# A nanobody against a glyoxalase-like domain, mutation by mutation

A glutamate projects from a β-strand of the target, a glyoxalase-like domain-containing protein from Streptomycetaceae. Nearby lie a short helix with more acidic residues, some small hydrophobic side chains and an acidic tail. The binder facing this site is a 121-residue nanobody.

Target sequence: MLRIEAVDPSRISRFWTLLHVDTPMQVSLAKVPAMWIVVQPLIRSVEDEASFLVTQGAEVVGEFEHGLLMRDPEGNPFYLEPNPDLHLLDDGPADLEP

Starting nanobody: QVQLVESGGGLVQAGDSLRLSCAASGLISSIANMGWFRQAPGREREFVASILVKVNAGYGTDSVKGRFAISRDNAKNTMYLQMNSLKPEDTAVYYCAAKKPGRSFRSYAYWGQGTQVTVSS

This is the structural model for those sequences.
Amino acid sequence: MLRIEAVDPSRISRFWTLLHVDTPMQVSLAKVPAMWIVVQPLIRSVEDEASFLVTQGAEVVGEFEHGLLMRDPEGNPFYLEPNPDLHLLDDGPADLEP
Amino acid sequence: QVQLVESGGGLVQAGDSLRLSCAASGLISSIANMGWFRQAPGREREFVASILVKVNAGYGTDSVKGRFAISRDNAKNTMYLQMNSLKPEDTAVYYCAAKKPGRSFRSYAYWGQGTQVTVSS
Repeated sequence: MLRIEAVDPSRISRFWTLLHVDTPMQVSLAKVPAMWIVVQPLIRSVEDEASFLVTQGAEVVGEFEHGLLMRDPEGNPFYLEPNPDLHLLDDGPADLEP
Repeated sequence: QVQLVESGGGLVQAGDSLRLSCAASGLISSIANMGWFRQAPGREREFVASILVKVNAGYGTDSVKGRFAISRDNAKNTMYLQMNSLKPEDTAVYYCAAKKPGRSFRSYAYWGQGTQVTVSS
């Protein structure tokens, strides 16, 4: 998924639609343009996916409220965030959070 | 249940070093990530550093980068925070915390009692 921060979200949304890309996009209003790759794991938690990616040369840069900021092996940043469709899957022990 | 016990806090002078420990016990296999938070009087608790347990990959907030180092001894199930070049602004109660594994991003579910670190100028 692409997260696009745009000064004019409507204009930027229309522009990217012309390219016929199959990539989901999120466009939001911001003062400064930016583009981020957002990865949502298909079968693992954010922590388990990050651990695997570290074995493949990634780096964890920081944590934010809903996920991790990562860099690929060449230092390109991306967000690793929960997949909202996975909250009901039984991938391990039941959660014991209060 | 997972229990976390911090130790190593104390009173030090600016420029000193201090090493905090966090011993984990109980259902340790249920821990995906461990971290340190701190809370100064009258301030909200803030993230300091964290470590991915499976690969021992640590990371920390910008304000402590280069001065604090997080590590873990997997055999002892103990996480460490090495704090160097301490400043009065580092004065806080330091908490050890841990996350569970799962398919969704989790809040830190387990917390220690805290250990006081006081840095005098």

Numbering runs sequentially along each chain and follows no antibody scheme. The strand glutamate is target Glu63, and the helix carries target Glu47 and Asp48. Every structure and outcome here is a computed prediction, untested by experiment.

Each variant is built on the best design so far, called the template, and compared with it. All mutations are in the nanobody.

## 1. Leu27→Arg/Pro101→Asn/Arg106→Lys

Leu27 in CDR1 and Pro101 in CDR3 have no lasting contact with the target, and Arg106 in CDR3 only grazes target Glu47. The variant is a better predicted binder and becomes the template.

Asn101 hydrogen-bonds to target Ser45 and Asp48, Arg27 brushes target Glu97, and Lys106 makes no stable contact. The asparagine amide, which donates hydrogen bonds as proline cannot, is the likeliest contributor, though the three mutations are not separated.

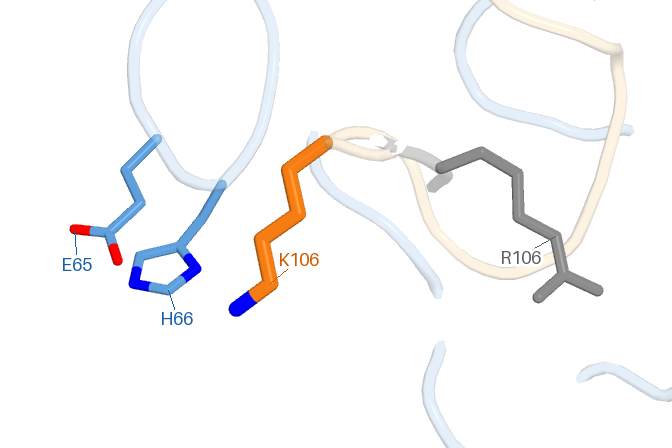
Arg106→Lys near target Glu65 and His66, with the old binder overlaid on the new pose; old side chains are gray, new ones orange and target residues blue. Only one of the repeated predictions is pictured each time, with dashes for its possible hydrogen bonds; some don't hold up in repeat predictions, and the text doesn't count them.

## 2. Arg27→Leu/Asn101→Pro/Tyr108→Arg

Two mutations restore starting residues, removing the light touch on target Glu97 and the bonds to Ser45 and Asp48. The third replaces CDR3 Tyr108, which lies against target Glu63 and hydrogen-bonds to it. This variant ranks far lower and is dropped.

The nanobody has no reliable placement. Since the starting design docks with Leu27 and Pro101, suspicion falls on Arg108, despite a charge that complements glutamate.

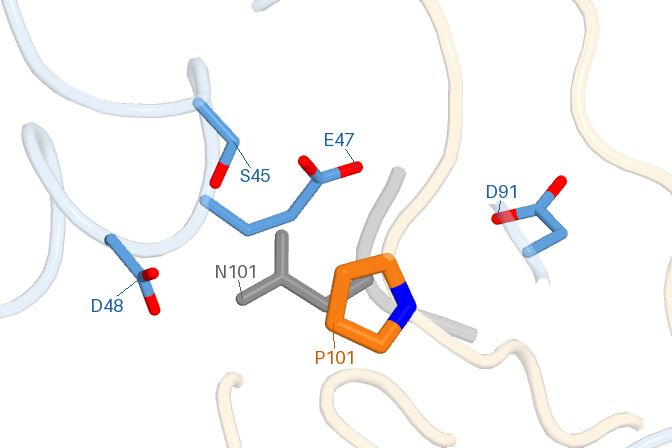
Asn101→Pro, overlaid on the template's pose, near target Ser45, Glu47 and Asp48.

## 3. Arg27→His

Arg27 just reaches Glu97 in the target's tail. With histidine, predicted affinity is essentially unchanged, and the template stays.

His27 has no persistent contact, so the arginine's charge and reach probably contribute little.

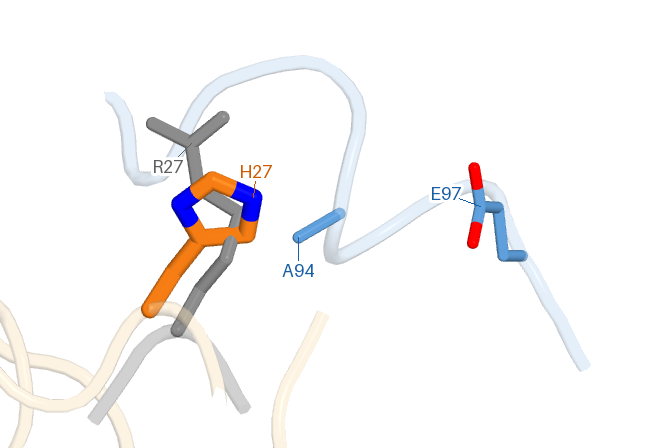
Arg27→His near target Ala94 and Glu97.

## 4. Leu52→Glu

Leu52 in CDR2 rests on Glu47 and Ala50 of the target helix. Glutamate here is expected to reduce affinity sharply and is discarded.

The complex no longer settles into a dependable arrangement. A carboxylate beside target Glu47 would plausibly be repelled, and it would also replace a nonpolar contact with a group that prefers water.

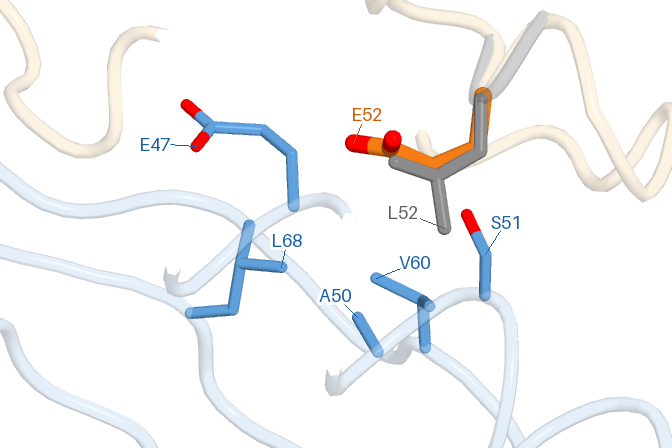
Leu52→Glu, overlaid on the template's pose, near target Glu47, Ala50 and Val60.

## 5. Ser50→Asp/Leu52→Pro

In CDR2, Ser50 skims target Glu63, while Leu52 covers target Glu47 and Ala50. The pair makes a much poorer predicted binder and is not kept.

No convincing binding mode emerges. Either mutation could be responsible: aspartate brings negative charge toward Glu63, and proline lacks leucine's reach and may distort the backbone.

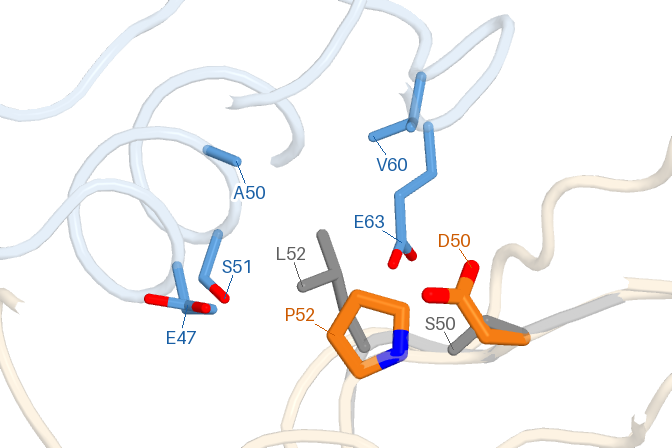
Leu52→Pro and Ser50→Asp, overlaid on the template's pose, near target Glu47, Ala50 and Glu63.

## 6. Arg27→Tyr

Arg27's only contact is its faint one with target Glu97. The tyrosine variant ranks about level, so arginine remains.

The ring does lie against target Glu97 and Pro98. These end the chain and may be too mobile to reward packing, a reminder that extra contact need not improve a design.

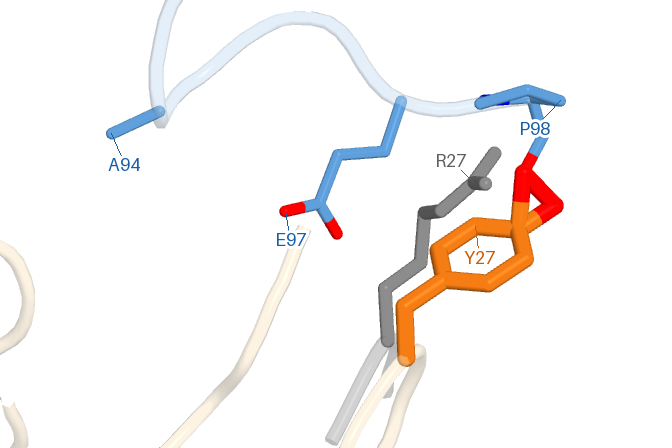
Arg27→Tyr near target Ala94, Glu97 and Pro98.

## 7. Leu52→Val/Gly58→Asn/Tyr59→His

All three positions are in CDR2. Leu52 meets the target helix, and Gly58 has no regular partner. Tyr59 lies across target Val60, Gly62, Glu63 and Leu68, hydrogen-bonding to Glu63. The variant ranks far below the template and is set aside.

Its docking is uncertain. Valine and histidine are both smaller than the residues they replace, so lost packing is plausible, but the blame cannot be divided.

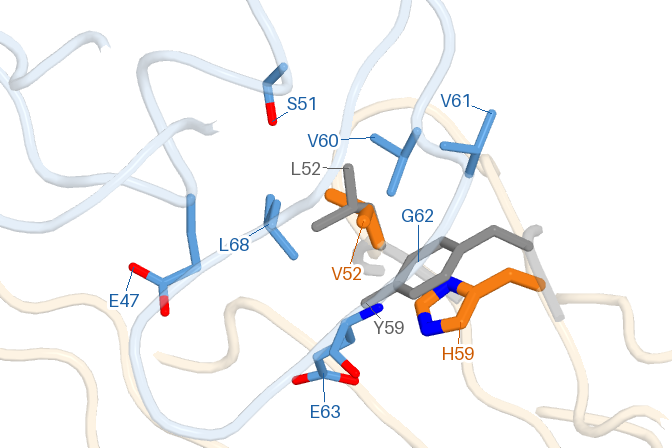
Tyr59→His and Leu52→Val near target Glu47, Val60, Glu63 and Leu68.

## 8. Asn33→Ile/Lys100→Arg

Asn33 in CDR1 lightly contacts target Glu47, as Lys100 in CDR3 does target Asp95. Together the mutations are expected to enhance affinity, and both enter the template.

Ile33 packs against Glu47, and Arg100 grazes Glu47 and Asp95. Nanobody Leu52 trades Glu47 for target Val60, nanobody Lys54 gains target Ser51, and framework Phe47 leaves target Glu63. Isoleucine may suit the nonpolar stem of the glutamate, and arginine the acidic surroundings, but neither is tested alone.

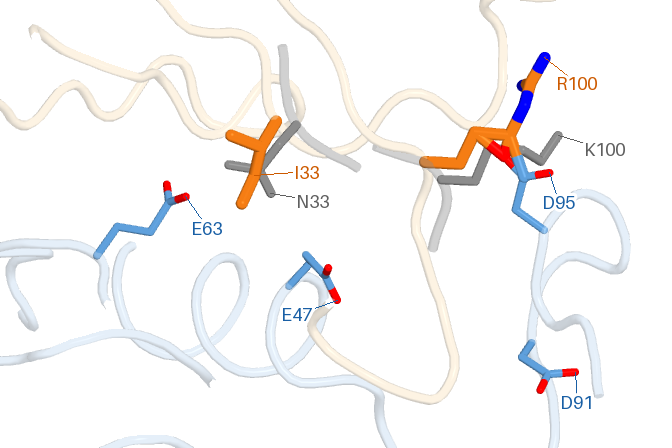
Lys100→Arg and Asn33→Ile near target Glu47, Glu63 and Asp95.

## 9. Ser107→Asp

Ser107 in CDR3 has no stable contact with the target. Aspartate leaves predicted affinity about where it was and is not adopted.

Asp107 also stays clear of the target, although nanobody Arg103 now meets target His87. Negative charge seems tolerable when it is away from the acidic surface.

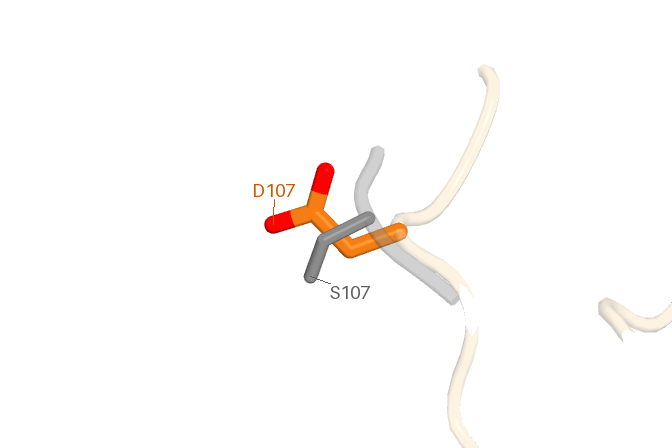
Ser107→Asp, with no target residue close enough to show.

## 10. Asn101→Lys/Phe105→Ala

Asn101 bonds to target Ser45 and Asp48. Phe105 in CDR3 nestles among target Val46, Glu47, Glu63, His66, Gly67, Leu68 and Pro82. The result is a poorer predicted binder, so the template holds.

Lys101 lies on Glu47 and forms a salt bridge with Asp48, but loses Ser45. Ala105 scarcely reaches His66, and CDR2 contacts shift. Emptying the ring's pocket probably costs more than the salt bridge returns, though lysine may itself be part of the cost.

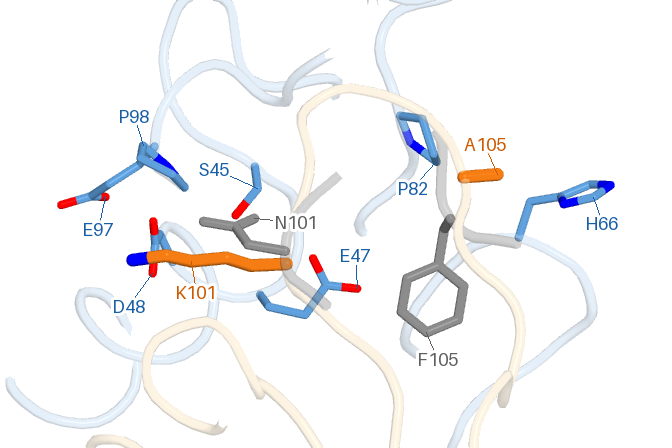
Phe105→Ala and Asn101→Lys near target Ser45, Glu47, Asp48, His66 and Pro82.

## 11. Arg103→Ala

Arg103 in CDR3 hydrogen-bonds to the backbone of target Leu86. Removing most of its side chain makes no appreciable difference to the ranking, and the template is retained.

Ala103 only brushes target Pro82 and Leu86. The lost bond is presumably worth little, as is common for bonds at an interface's edge, where water competes.

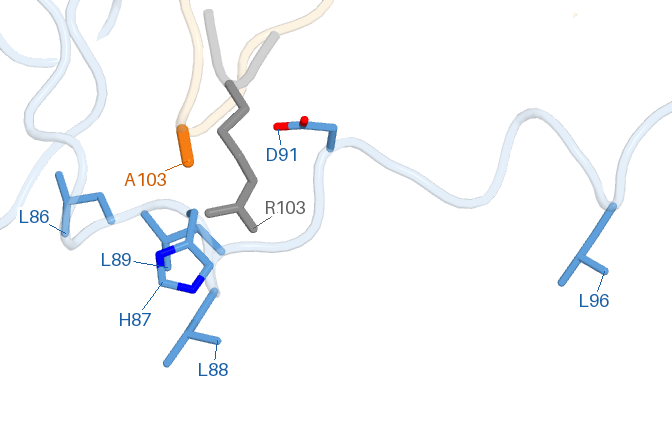
Arg103→Ala near target Leu86, His87 and Leu88.

## 12. Asn101→Gln/Tyr108→Phe

Asn101 hydrogen-bonds to target Ser45 and Asp48, and Tyr108 to target Glu63. One mutation adds a methylene and the other removes a hydroxyl. The combination is expected to reduce affinity greatly and is rejected.

Gln101 packs on target Glu47 and Phe108 on Glu63, but neither keeps its predecessor's hydrogen bonding. A new bond from nanobody Ser50 to Glu63 does not compensate. Precisely placed donors seem to matter at one or both positions.

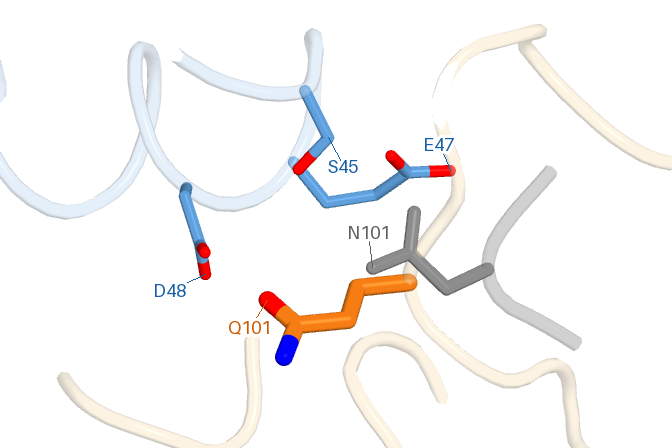
Asn101→Gln near target Ser45, Glu47 and Asp48.

## 13. Tyr59→Phe/Tyr108→Leu

Both nanobody tyrosines press against target Glu63 and hydrogen-bond to it, with Tyr59 also covering the neighbouring strand residues. Without them the design ranks much lower and is not carried forward.

No trustworthy complex is predicted. Neither replacement can donate a side-chain hydrogen bond, which would leave a partly covered carboxylate short of partners.

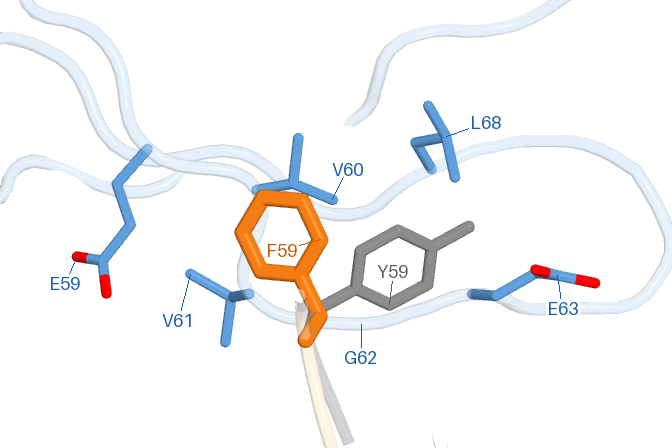
Tyr59→Phe, overlaid on the template's pose, near target Val60, Gly62, Glu63 and Leu68.

## 14. Tyr108→Ile

Here Tyr108, with its packing and hydrogen bond to target Glu63, changes alone. Isoleucine gives a far poorer predicted binder, and tyrosine stays.

The nanobody's position becomes unresolved, so losing this one residue is enough to upset the model. Arginine, phenylalanine and leucine here also belong to variants that rank far lower, suggesting that the site wants ring and hydroxyl together.

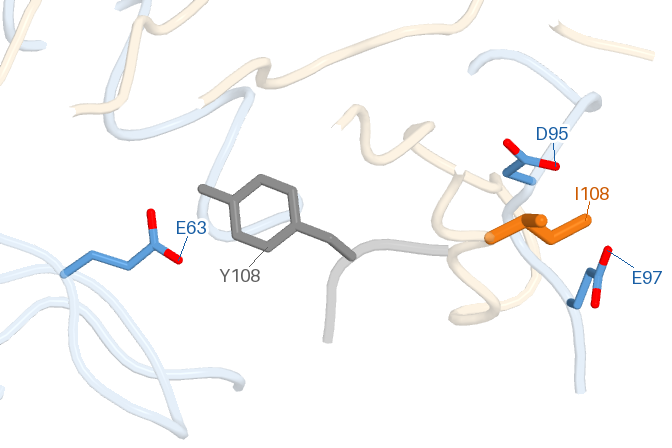
Tyr108→Ile, overlaid on the template's pose, near target Glu63, Asp95 and Glu97.

## 15. Asn101→Asp/Gly102→Pro

Asn101 bonds to target Ser45 and Asp48, while its CDR3 neighbour Gly102 passes close to target Ser45, Glu47 and Leu96. The variant falls far down the ranking and is abandoned.

It docks without confidence. Aspartate would face Asp48 with a like charge and no side-chain donor, while proline stiffens the loop and removes a backbone NH. Either could explain the loss.

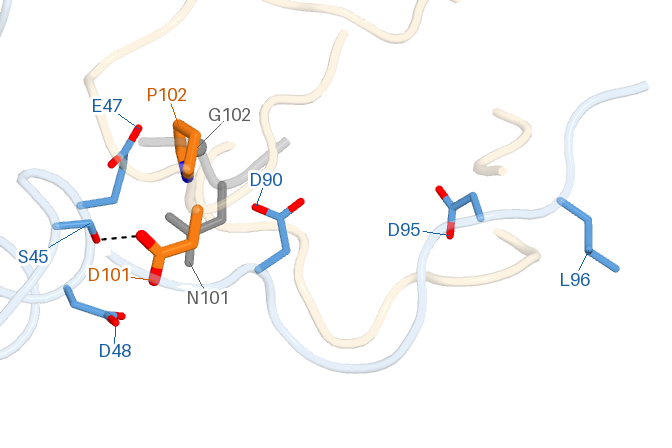
Asn101→Asp and Gly102→Pro near target Ser45, Glu47 and Asp48.

## 16. Leu52→Gly/Arg100→Tyr/Asn101→Arg

In this template Leu52 sits on target Ala50 and Val60, Arg100 skims target Glu47 and Asp95, and Asn101 bonds to target Ser45 and Asp48. These mutations are expected to reduce affinity severely, and none is kept.

There is no reliable pose to inspect. Glycine removes the leucine's packing entirely, which may suffice, so the variant says little about the CDR3 mutations.

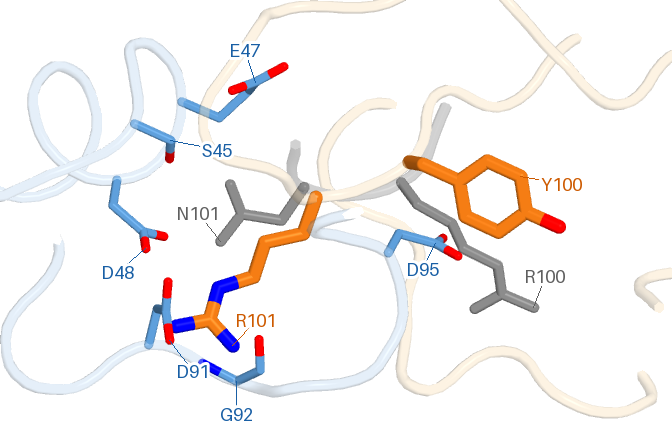
Asn101→Arg and Arg100→Tyr, overlaid on the template's pose, near target Ser45, Glu47, Asp48 and Asp95.

## 17. Leu52→Ser

Leu52 bridges target Ala50 in the helix and Val60 in the strand. With serine, the nanobody is a much poorer predicted binder, and leucine is retained.

The predicted placement again becomes unreliable. Serine is uncharged, so repulsion cannot be the whole story at this position. A need for leucine's nonpolar bulk fits all the replacements tried.

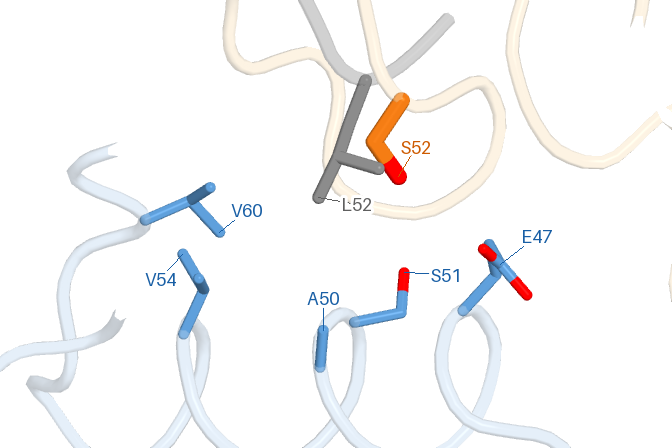
Leu52→Ser near target Glu47, Ala50 and Val60.

## 18. Ala109→Asp

Ala109, near the end of CDR3, has no lasting target contact. The aspartate variant ranks higher and takes over as template.

Asp109 makes no steady contact either, but other residues adjust. Nanobody Phe47 regains target Glu63, Leu52 regains target Glu47, and the Gly102 backbone hydrogen-bonds to that same glutamate, while Phe105 loses target Pro82. The aspartate may act by shaping CDR3, though its own contacts offer no explanation.

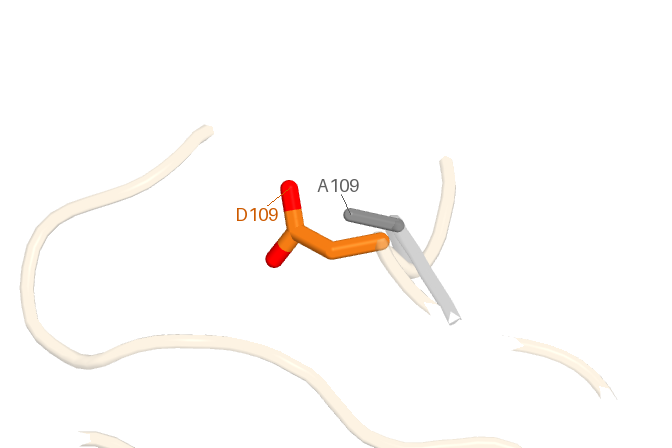
Ala109→Asp, with the old binder overlaid on the new pose and no target residue close enough to show.

## 19. Ser104→Pro/Lys106→Leu

In CDR3, Ser104 has no regular partner, and Lys106 now rests on target Glu65. The variant ranks alongside the template without displacing it.

Pro104 stays off the target. Leu106 lies against target Glu63, Phe64 and Glu65, and its backbone hydrogen-bonds to Glu63. Nanobody Tyr59 gains target Leu68, while framework Phe47 loses Glu63. The added packing may simply offset the loss of a positive charge near Glu65.

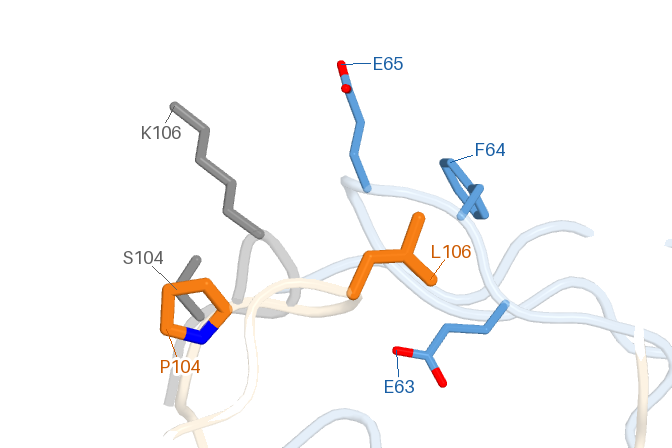
Lys106→Leu and Ser104→Pro near target Glu63, Phe64 and Glu65, with the old binder overlaid on the new pose.

## The resulting design

The best design is variant 18, which carries Leu27→Arg/Asn33→Ile/Lys100→Arg/Pro101→Asn/Arg106→Lys/Ala109→Asp. It is a far better predicted binder than the starting nanobody, although its modelled interface is only moderately confident.

Final nanobody: QVQLVESGGGLVQAGDSLRLSCAASGRISSIAIMGWFRQAPGREREFVASILVKVNAGYGTDSVKGRFAISRDNAKNTMYLQMNSLKPEDTAVYYCAAKRNGRSFKSYDYWGQGTQVTVSS

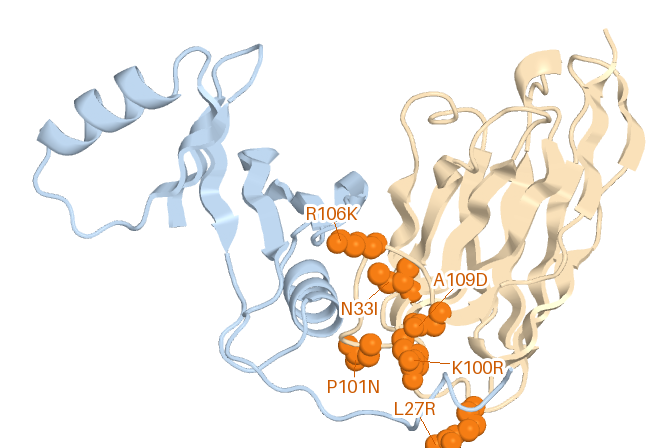
The whole final complex, with the target pale blue, the nanobody pale orange and side chains that differ from the start as orange spheres.

## What this target wants from a binder

The predictions favor surrounding the target's glutamates with both packing and hydrogen bonds. Target Glu63 is held by nanobody Tyr108 and Tyr59, with the firmest evidence for Tyr108. Target Glu47 is covered by Ile33, Leu52 and Phe105, bonded by the Gly102 backbone and paired with Lys99. Target Asp48 meets Asn101 and Lys54. Those two lysines are never mutated, so their value is inferred from structure alone.

The predictions also favor leucine at nanobody position 52, spanning target Ala50 and Val60. They probably favor an aromatic ring at 105, beside target Val46 and Leu68, and a short neutral donor at 101, although neither position is varied alone. Nanobody positions 27, 103, 104, 106 and 107 tolerate some change, and aspartate at 109 appears to help indirectly.

Avoid shrinking Leu52 or making it polar, removing the tyrosine hydroxyls around target Glu63, and pointing carboxylates at the acidic helix. Extra contact with the target's tail brings no clear predicted gain, and positive charge does not appear to substitute for a side chain that fits.